The starting design is an antibody Fv modelled against subunit TFB5 of the general transcription and DNA repair factor IIH from a flowering plant (Magnoliopsida). All structures and effects on binding described here come from computer prediction, with none measured in a laboratory.

Target sequence: MVNATKGLFVSCDIPMAQFIVNLNASLPAAHKFIIHVLDSTHFFVQPDVAGMIRSAISEFRDQNSYEKPT

Starting design: VH: EVKLVESGGGLVQPGGSLKLSCATSGFTFSDADFYWVRQNSEKRLEWVAFINYDGSDKFYADIVKGRFTISRDNAKNTLYLQMSRLKSEDTAMYYCTRAIEAISLYDYTPATLEDWGQGTLVTVSA VL: DIQMTQTTSSLSASLGDRVTISCRASQDIGNHLNWYQQKPDGTVKLLIFYASNLYSGVPSRFSGSGSGTDYSLTISNLEQEDIATYFCQQSRSRPLTFGGGTKLEIL

The predicted pose of the binder on its target:
């Protein structure tokens, strides 16, 4: 059963936001995961992709030598 | 169907203790972050405590620090609030709430309280 | 701490009316603003999240708007079931803080 009340809030920076948008665009329509683009750095996404999003963000950080803010 | 059911409220004298429970069903408990929120007799809502999905992070409102302890039992799908050294100003309806899951690049996690229990009343009176 | 102010504590309106409930933050909260409905029996439900996004299952006569420090909840075509108290809440930073609530009564 689709849980219409459940979603995942994503907060990131501009480069990661573009990465997320591009990832979503690369998927077939049945696998699109962005429910709402809230603003340029905030998204509401399907909850079942939490692992994929975390992994993709981690890979993005590794490739870009990203330094996490404190 | 998501359910959050608080229990353990009651009448207690100042300086006393109570342990509130929040029994949950209809979602994966171990994925969820929780808040306790209370509403006083003037109908003002106040955040009380926060616990993340595995219990590794806990935060408290300043007014309850050192007196209240939030905890969770993922095996029983139950959230708890241990309240000690209760004062008259702790009199309120206590709600357990489930937050929308969030992933953030930063330390802060936006809190949107998507599900609320019915509340359990705590009255602190001499 | 970010203080949330709902200057109107009580509001009376007629069935079918359009009402607007205001909420002001003491500093910019970047649309991290939620609206909740509390029915007279104490039941609380999320209506709007991130300033303007309608939560699933909420009637479309509810809408949210605003930015920065000033936010509004609008209820179009009031129905009897809309008798409730409405709270705004900021999620920009801890501690989470709520407005004082606006009680809606129907004449």
């Amino acid at each position: 059963m689709v849980n219409a009340t459940k979603g995942l809030f994503v907060s990131c920076d501009i480069p990661m936001a573009q990465f997320i948008v591009n990832l979503n665009a690369s998927l077939p329509a049945a696998h699109k995961f962005i429910i709402h683009v809230l603003d340029s750095t905030h998204f509401f996404v399907q909850p079942d992709v939490a692992g994929m999003i975390r992994s993709a963000i981690s890979e993005f950080r590794d490739q870009n030598s990203y330094e996490k803010p404190t | 169907e998501v359910k959050l059911v608080e229990s353990g409220g009651g009448l207690v004298q100042p300086g006393g203790s109570l342990k509130l429970s929040c029994a949950t069903s209809g979602f994966t408990f171990s994925d969820a972050d929780f808040y306790w929120v209370r509403q006083n007799s003037e109908k003002r809502l106040e955040w009380v405590a926060f616990i993340n999905y595995d219990g590794s992070d806990k935060f408290y409102a300043d007014i309850v620090k050192g007196r209240f302890t939030i905890s969770r039992d993922n095996a029983k799908n139950t959230l708890y609030l241990q309240m000690s050294r209760l004062k008259s100003e702790d009199t309120a309806m206590y709600y357990c709430t489930r937050a929308i899951e969030a992933i953030s690049l930063y330390d802060y996690t936006p809190a949107t309280l998507e599900d609320w229990g019915q509340g359990t009343l705590v009255t602190v009176s001499a | 701490d970010i203080q949330m102010t709902q200057t109107t504590s009580s509001l009376s309106a007629s069935l079918g009316d359009r009402v607007t409930i205001s909420c002001r933050a003491s500093q910019d909260i970047g649309n991290h603003l939620n609206w909740y409905q509390q029915k007279p029996d104490g039941t609380v439900k999320l209506l709007i999240f991130y300033a303007s996004n309608l939560y699933s299952g909420v009637p479309s006569r509810f809408s949210g708007s605003g930015s920065g420090t000033d936010y509004s909840l609008t209820i179009s075509n009031l129905e009897q079931e809309d008798i409730a108290t409405y709270f705004c809440q900021q999620s920009r930073s801890r501690p989470l803080t709520f407005g004082g609530g606006t009680k809606l009564e129907i004449l």

Numbering runs sequentially along each chain. Binder residues are marked HC (heavy chain) or LC (light chain), and unmarked residues belong to the target.

CDR-H3 lies along a target strand, pairing its backbone with Phe9 and Ser11, while HC Ile103 rests between Leu8 and the helix bearing Ala50, Ile53, Arg54 and Ile57. The light chain covers the strand residues Phe9, Leu38, Asp39, His42 and Phe44.

## Mutant 1: HC E101M

HC E101M is predicted to improve recognition of the target. Methionine in this CDR-H3 position keeps the glutamate's contact with Leu8 and its backbone hydrogen bond to Phe9, but gives up a salt bridge to Arg54. An uncharged side chain may be easier to bury beside Leu8. Elsewhere, HC Tyr106 gains a hydrogen bond to the Cys12 backbone. The mutant becomes the running best.

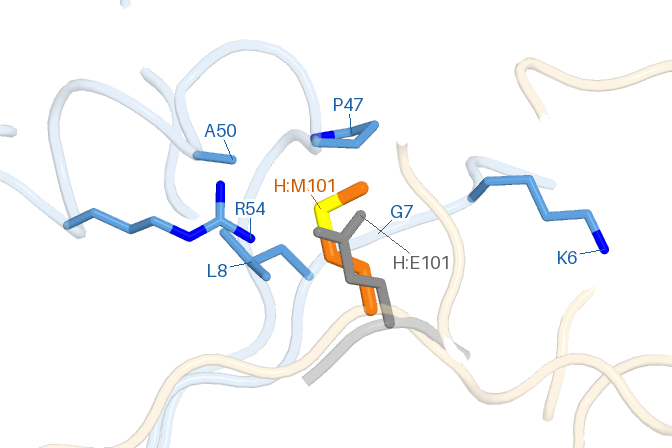
HC E101M beside Leu8 and Arg54, with the old side chain gray, the new one orange and target residues blue. Only one of the repeated predictions is pictured each time, with dashes for its possible hydrogen bonds; the text follows the consensus of the predictions, so the two can differ.

## Mutant 2: HC Y106K and LC Y50R

With HC Y106K and LC Y50R, the modelled hold on the target is far weaker. HC Tyr106 had touched Cys12, while LC Tyr50 in CDR-L2 had lain against Phe9 and Leu38 and hydrogen-bonded to Asp39 and His42. With both rings replaced by flexible cations, no reliable binding arrangement emerges. The loss cannot be assigned to either mutation, and both are discarded.

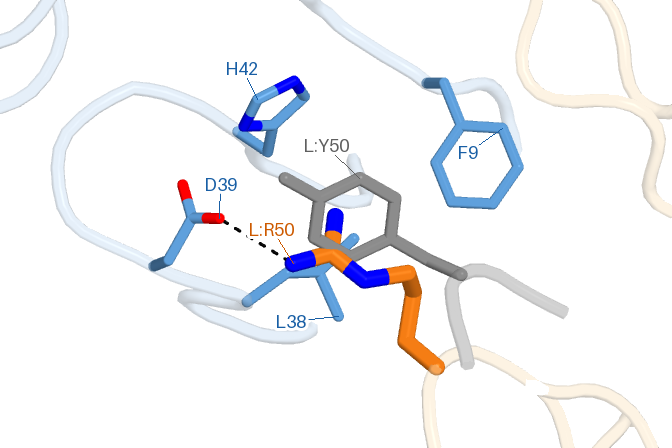
LC Y50R with Phe9, Leu38, Asp39 and His42.

## Mutant 3: HC D115Q

For HC D115Q, the computed verdict is roughly neutral for binding. The CDR-H3 aspartate only grazes Lys6, and glutamine makes no lasting contact, so this charge seems to contribute little. The running best is unchanged.

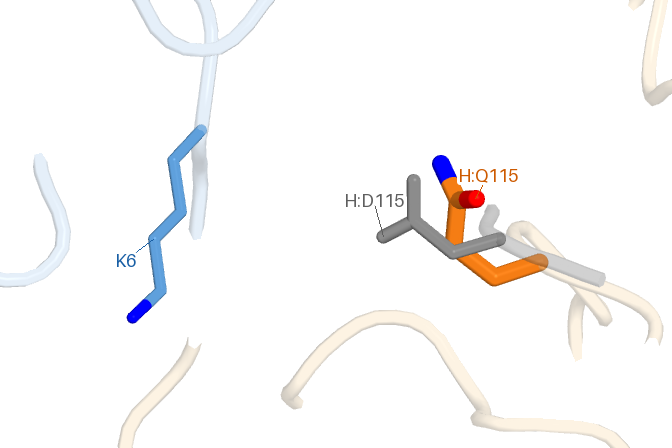
HC D115Q near Lys6.

## Mutant 4: HC L105T

HC L105T weakens predicted binding and is dropped. In CDR-H3, the leucine contacts Cys12, Asp13 and Arg61. Threonine keeps the backbone pairing with Ser11 and the Cys12 contact, reaches Ile57 and hydrogen-bonds to the Asp13 backbone. However, it loses Arg61, including a hydrogen bond from the binder's backbone. The new polar bond apparently cannot make up for leucine's larger nonpolar surface.

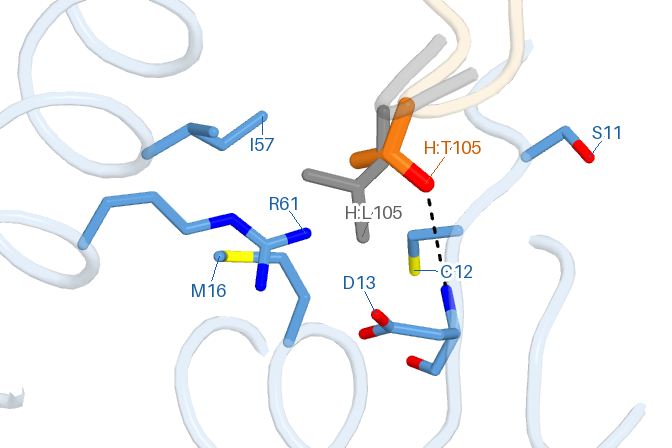
HC L105T among Ser11, Cys12, Asp13, Ile57 and Arg61.

## Mutant 5: LC H32Y and LC Y55T

Together, LC H32Y and LC Y55T are likely to benefit binding relative to the running best. In CDR-L1, LC His32 only brushes Phe9 and His42, whereas the longer tyrosine sits against both and hydrogen-bonds to His42. In CDR-L2, LC Thr55 loses the tyrosine's hydrogen bond to Lys6, although LC Ser56 now contacts that lysine and HC Arg98 bonds to Thr5. The new aromatic contacts are a plausible source of the gain, but neither mutation is tested alone. Both are carried forward.

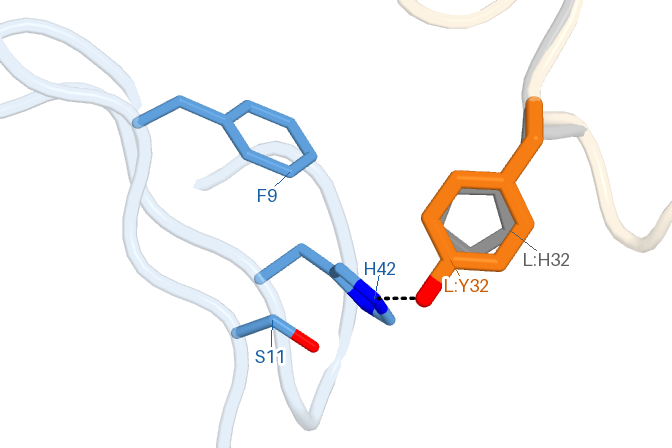
LC H32Y beside Phe9 and His42.

## Mutant 6: HC I100R

The calculations predict that HC I100R greatly weakens binding. The CDR-H3 isoleucine lightly touches Gly7, Phe9 and Phe44. Arginine lies against Phe44, but probably brings an unpartnered charge into a nonpolar patch. The recently gained contacts of HC Arg98 with Thr5 and LC Ser56 with Lys6 also disappear. Isoleucine is retained.

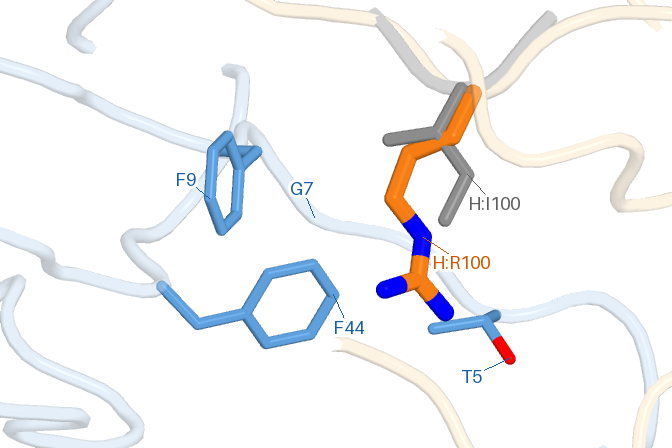
HC I100R near Gly7, Phe9 and Phe44.

## Mutant 7: LC F49G and LC Y50F

Should LC F49G and LC Y50F be made, recognition is expected to deteriorate sharply. Glycine removes a framework ring that covers Leu38 and Phe44. LC Phe50 lacks the hydroxyl for bonding to Asp39 and His42, and keeps only a contact with His42. The binder shifts, and new contacts, including a salt bridge from HC Asp57 to Lys68, apparently do not compensate. Either mutation could be responsible, and neither is kept.

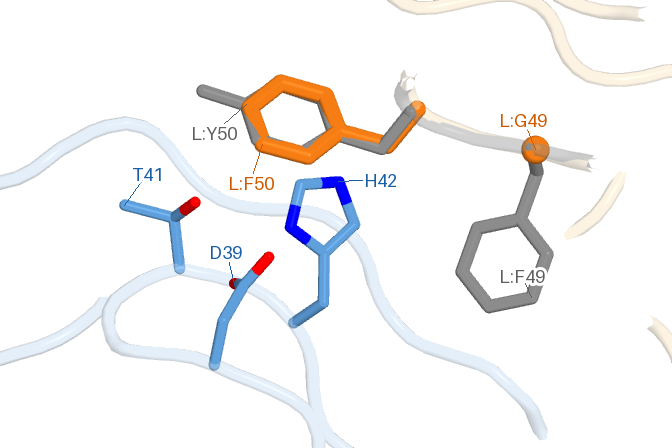
LC Y50F and LC F49G near Asp39, Thr41 and His42, with the old binder laid onto the new pose.

## Mutant 8: HC R98K and LC Y50R

In the mutant carrying HC R98K and LC Y50R, predicted binding is much weaker. The mutations replace the CDR-H3 arginine that bonds to Thr5 and the tyrosine that bridges Phe9, Leu38, Asp39 and His42. The binder cannot be placed with confidence, and the pair is rejected. Sharing this result with mutant 2 casts suspicion on LC Y50R without isolating it.

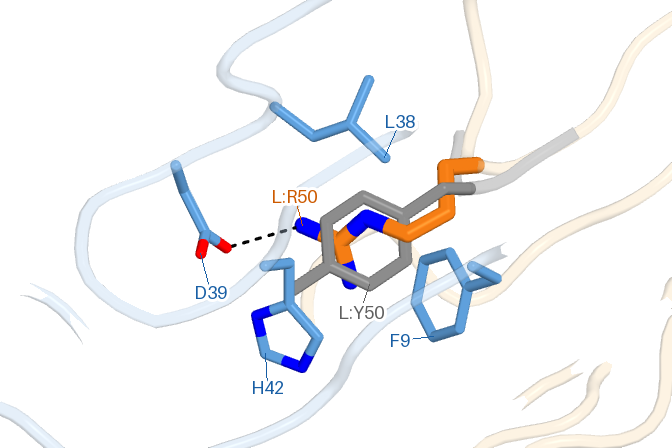
LC Y50R at the site formed by Phe9, Leu38, Asp39 and His42.

## Mutant 9: HC I103L

HC I103L is computed to stabilize binding and joins the running best. Leucine preserves the backbone bonds to Phe9 and Ser11 and the contacts with Leu8, Ala50, Ile53 and Arg54, while losing Ile57. The contacts alone do not explain the gain, though leucine's different branching may fit the pocket more comfortably.

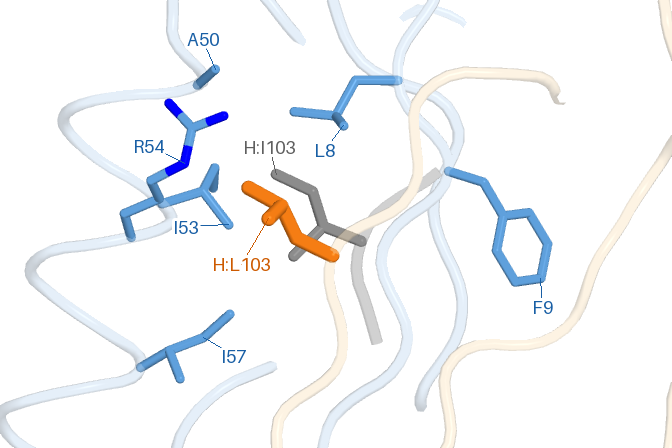
HC I103L among Leu8, Ala50, Ile53, Arg54 and Ile57.

## Mutant 10: HC M101V and HC A102L

The pairing of HC M101V and HC A102L greatly weakens modelled binding. HC Val101 loses Leu8 and the backbone bond to Phe9. HC Ala102 had rested on Phe9, but its replacement enters the pocket of Leu8, Ala50, Ile53 and Arg54, while HC Leu103 loses Leu8 and its own bond to Phe9. The binder shifts, and the loop appears to slip by one residue along the strand. Neither mutation is kept.

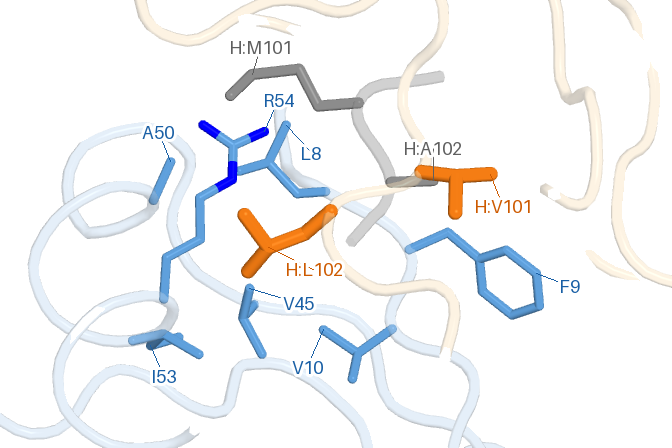
HC A102L and HC M101V near Leu8, Phe9, Val10, Ala50, Ile53 and Arg54.

## Mutant 11: LC Y50V

LC Y50V is likely to be highly detrimental to binding. No dependable bound structure results, so tyrosine stays. Valine has neither the ring to span Phe9 and Leu38 nor the hydroxyl to engage Asp39 and His42. This single mutation shows that changing LC Tyr50 can by itself undo the modelled interface.

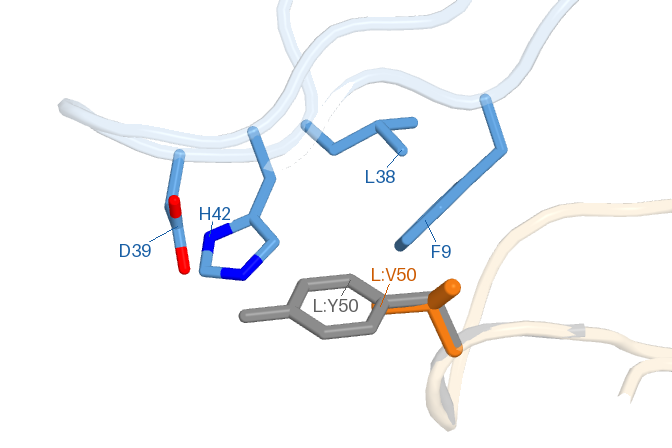
LC Y50V near Phe9, Leu38, Asp39 and His42, with the mutant laid onto the earlier design's pose.

## Mutant 12: HC L103A

In the calculations, HC L103A weakens binding severely and is discarded. Alanine loses Leu8, Ala50, Ile53, Arg54 and the backbone bond to Phe9. The binder sits differently, with the alanine touching Met16 and still paired with Ser11. A methyl group is probably too small to anchor the loop in the pocket.

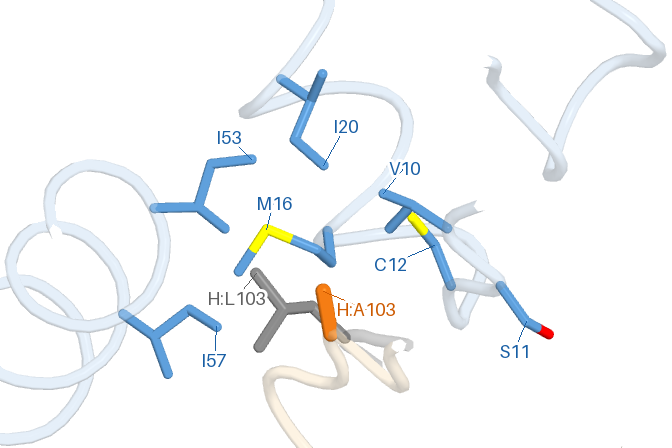
HC L103A near Ser11, Met16 and Ile53, with the old binder laid onto the new pose.

## Mutant 13: HC L105N

With HC L105N, recognition is predicted to deteriorate greatly. In the running best, the leucine touches Cys12, Asp13, Ile57 and Tyr66, and its backbone bonds to Arg61. Asparagine keeps Ser11, Cys12 and Ile57 and adds hydrogen bonds to Asp13, but loses Tyr66 and Arg61. As with threonine, polar bonding seems a poor exchange for hydrophobic bulk, and leucine stays.

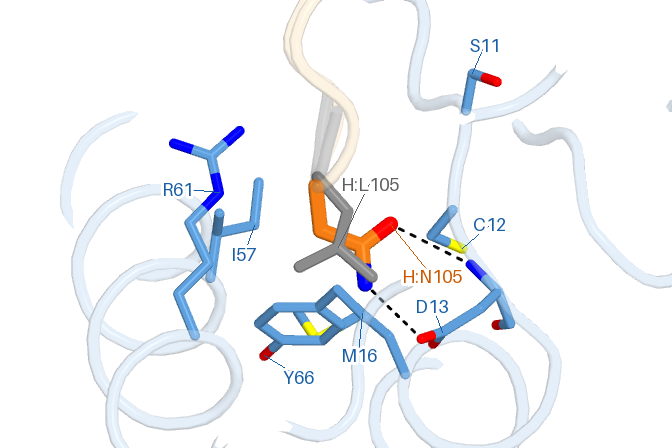
HC L105N among Cys12, Asp13, Ile57, Arg61 and Tyr66.

## Mutant 14: HC I100M and LC T55Y

With HC I100M and LC T55Y, the binder's modelled hold is stronger. Methionine rests on Phe44 as isoleucine does, offering flexibility without arginine's charge. The restored LC Tyr55 contacts Lys6, where threonine had no steady partner. HC Val2 also reaches Ala4, and HC Arg98 bonds to that residue's backbone. The separate contributions are unknown, and both mutations enter the running best.

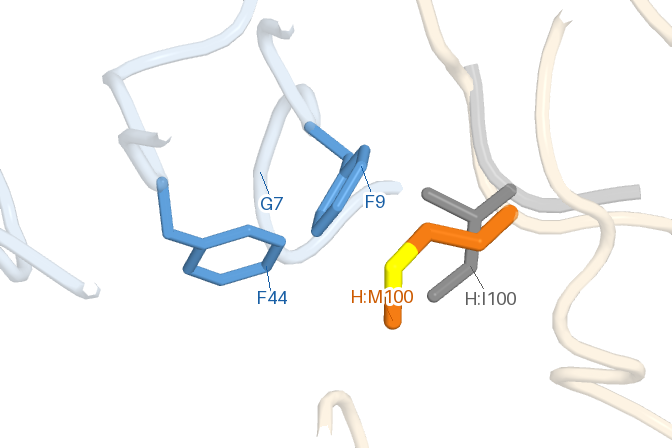
HC I100M near Gly7, Phe9 and Phe44.

## Mutant 15: HC L103I and HC D107G

For HC L103I with HC D107G, the computed verdict is strongly destabilizing for binding. Isoleucine keeps the pocket contacts and regains Ile57. In the same loop, HC Asp107 has no persistent contact, and glycine only skims Arg61. These contacts do not explain so large a loss. Undoing mutant 9 may account for part, and glycine may loosen the loop. The pair is rejected.

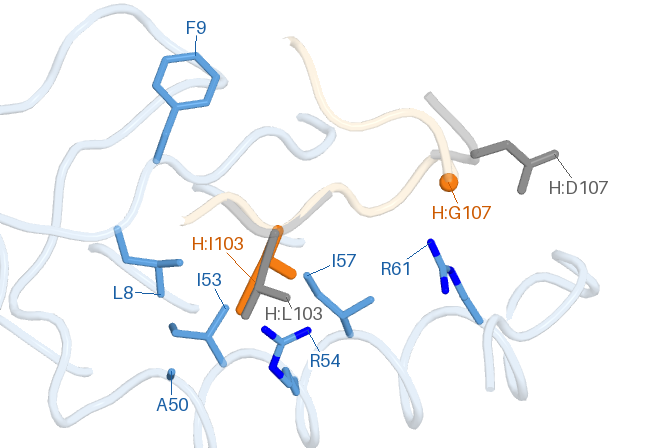
HC L103I and HC D107G with Leu8, Ala50, Ile53, Arg54, Ile57 and Arg61.

## Mutant 16: HC L105D

HC L105D sharply weakens predicted binding and is not kept. No credible placement of the binder is found. Aspartate removes the nonpolar surface that meets Cys12, Ile57 and Tyr66, and its charge may be repelled by Asp13.

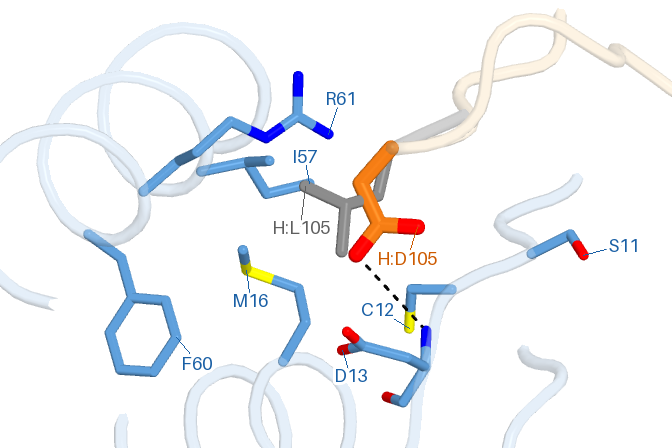
HC L105D among Cys12, Asp13, Ile57 and Arg61.

## The final design

The overall best is mutant 14, which differs from the start by HC I100M, HC E101M, HC I103L and LC H32Y. It is predicted to bind far better than the starting design, and its interface is modelled with confidence.

Final design: VH: EVKLVESGGGLVQPGGSLKLSCATSGFTFSDADFYWVRQNSEKRLEWVAFINYDGSDKFYADIVKGRFTISRDNAKNTLYLQMSRLKSEDTAMYYCTRAMMALSLYDYTPATLEDWGQGTLVTVSA VL: DIQMTQTTSSLSASLGDRVTISCRASQDIGNYLNWYQQKPDGTVKLLIFYASNLYSGVPSRFSGSGSGTDYSLTISNLEQEDIATYFCQQSRSRPLTFGGGTKLEIL

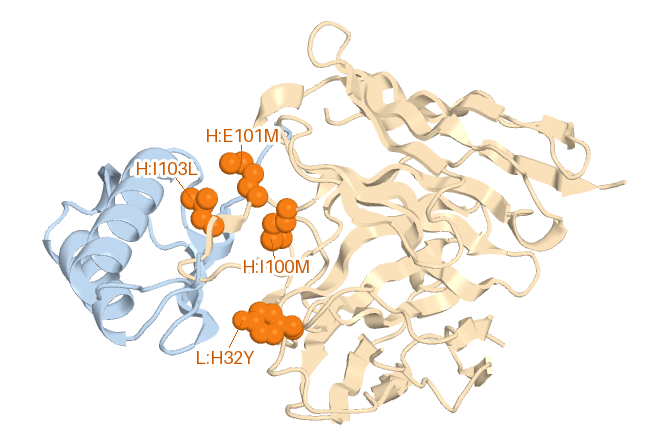
The whole final complex, with the target pale blue, the binder pale orange and side chains that differ from the start as orange spheres.

## What the target wants from a binder

The predictions favor a CDR-H3 that pairs its backbone with Phe9 and Ser11 and presents nonpolar side chains along that strand. Leucine is preferred at HC 103, between Leu8 and the helix, and at HC 105, against Cys12, Ile57 and Tyr66. Methionine suits HC 101 beside Leu8, even at the cost of a salt bridge, and is accommodated at HC 100 over Phe44.

On the light chain, the predictions favor aromatic cover for Phe9, Leu38, His42 and Phe44. LC Tyr50 is central, combining a ring with hydrogen bonds to Asp39 and His42. LC Phe49, LC Tyr32 and LC Tyr55, which meets Lys6, are supported only by paired mutations.

The predictions argue against replacing LC Tyr50, shrinking HC 103, placing arginine at HC 100, or making HC 105 polar or charged. They also disfavor paired changes that shift CDR-H3 along the strand or strip the light chain's aromatic cover.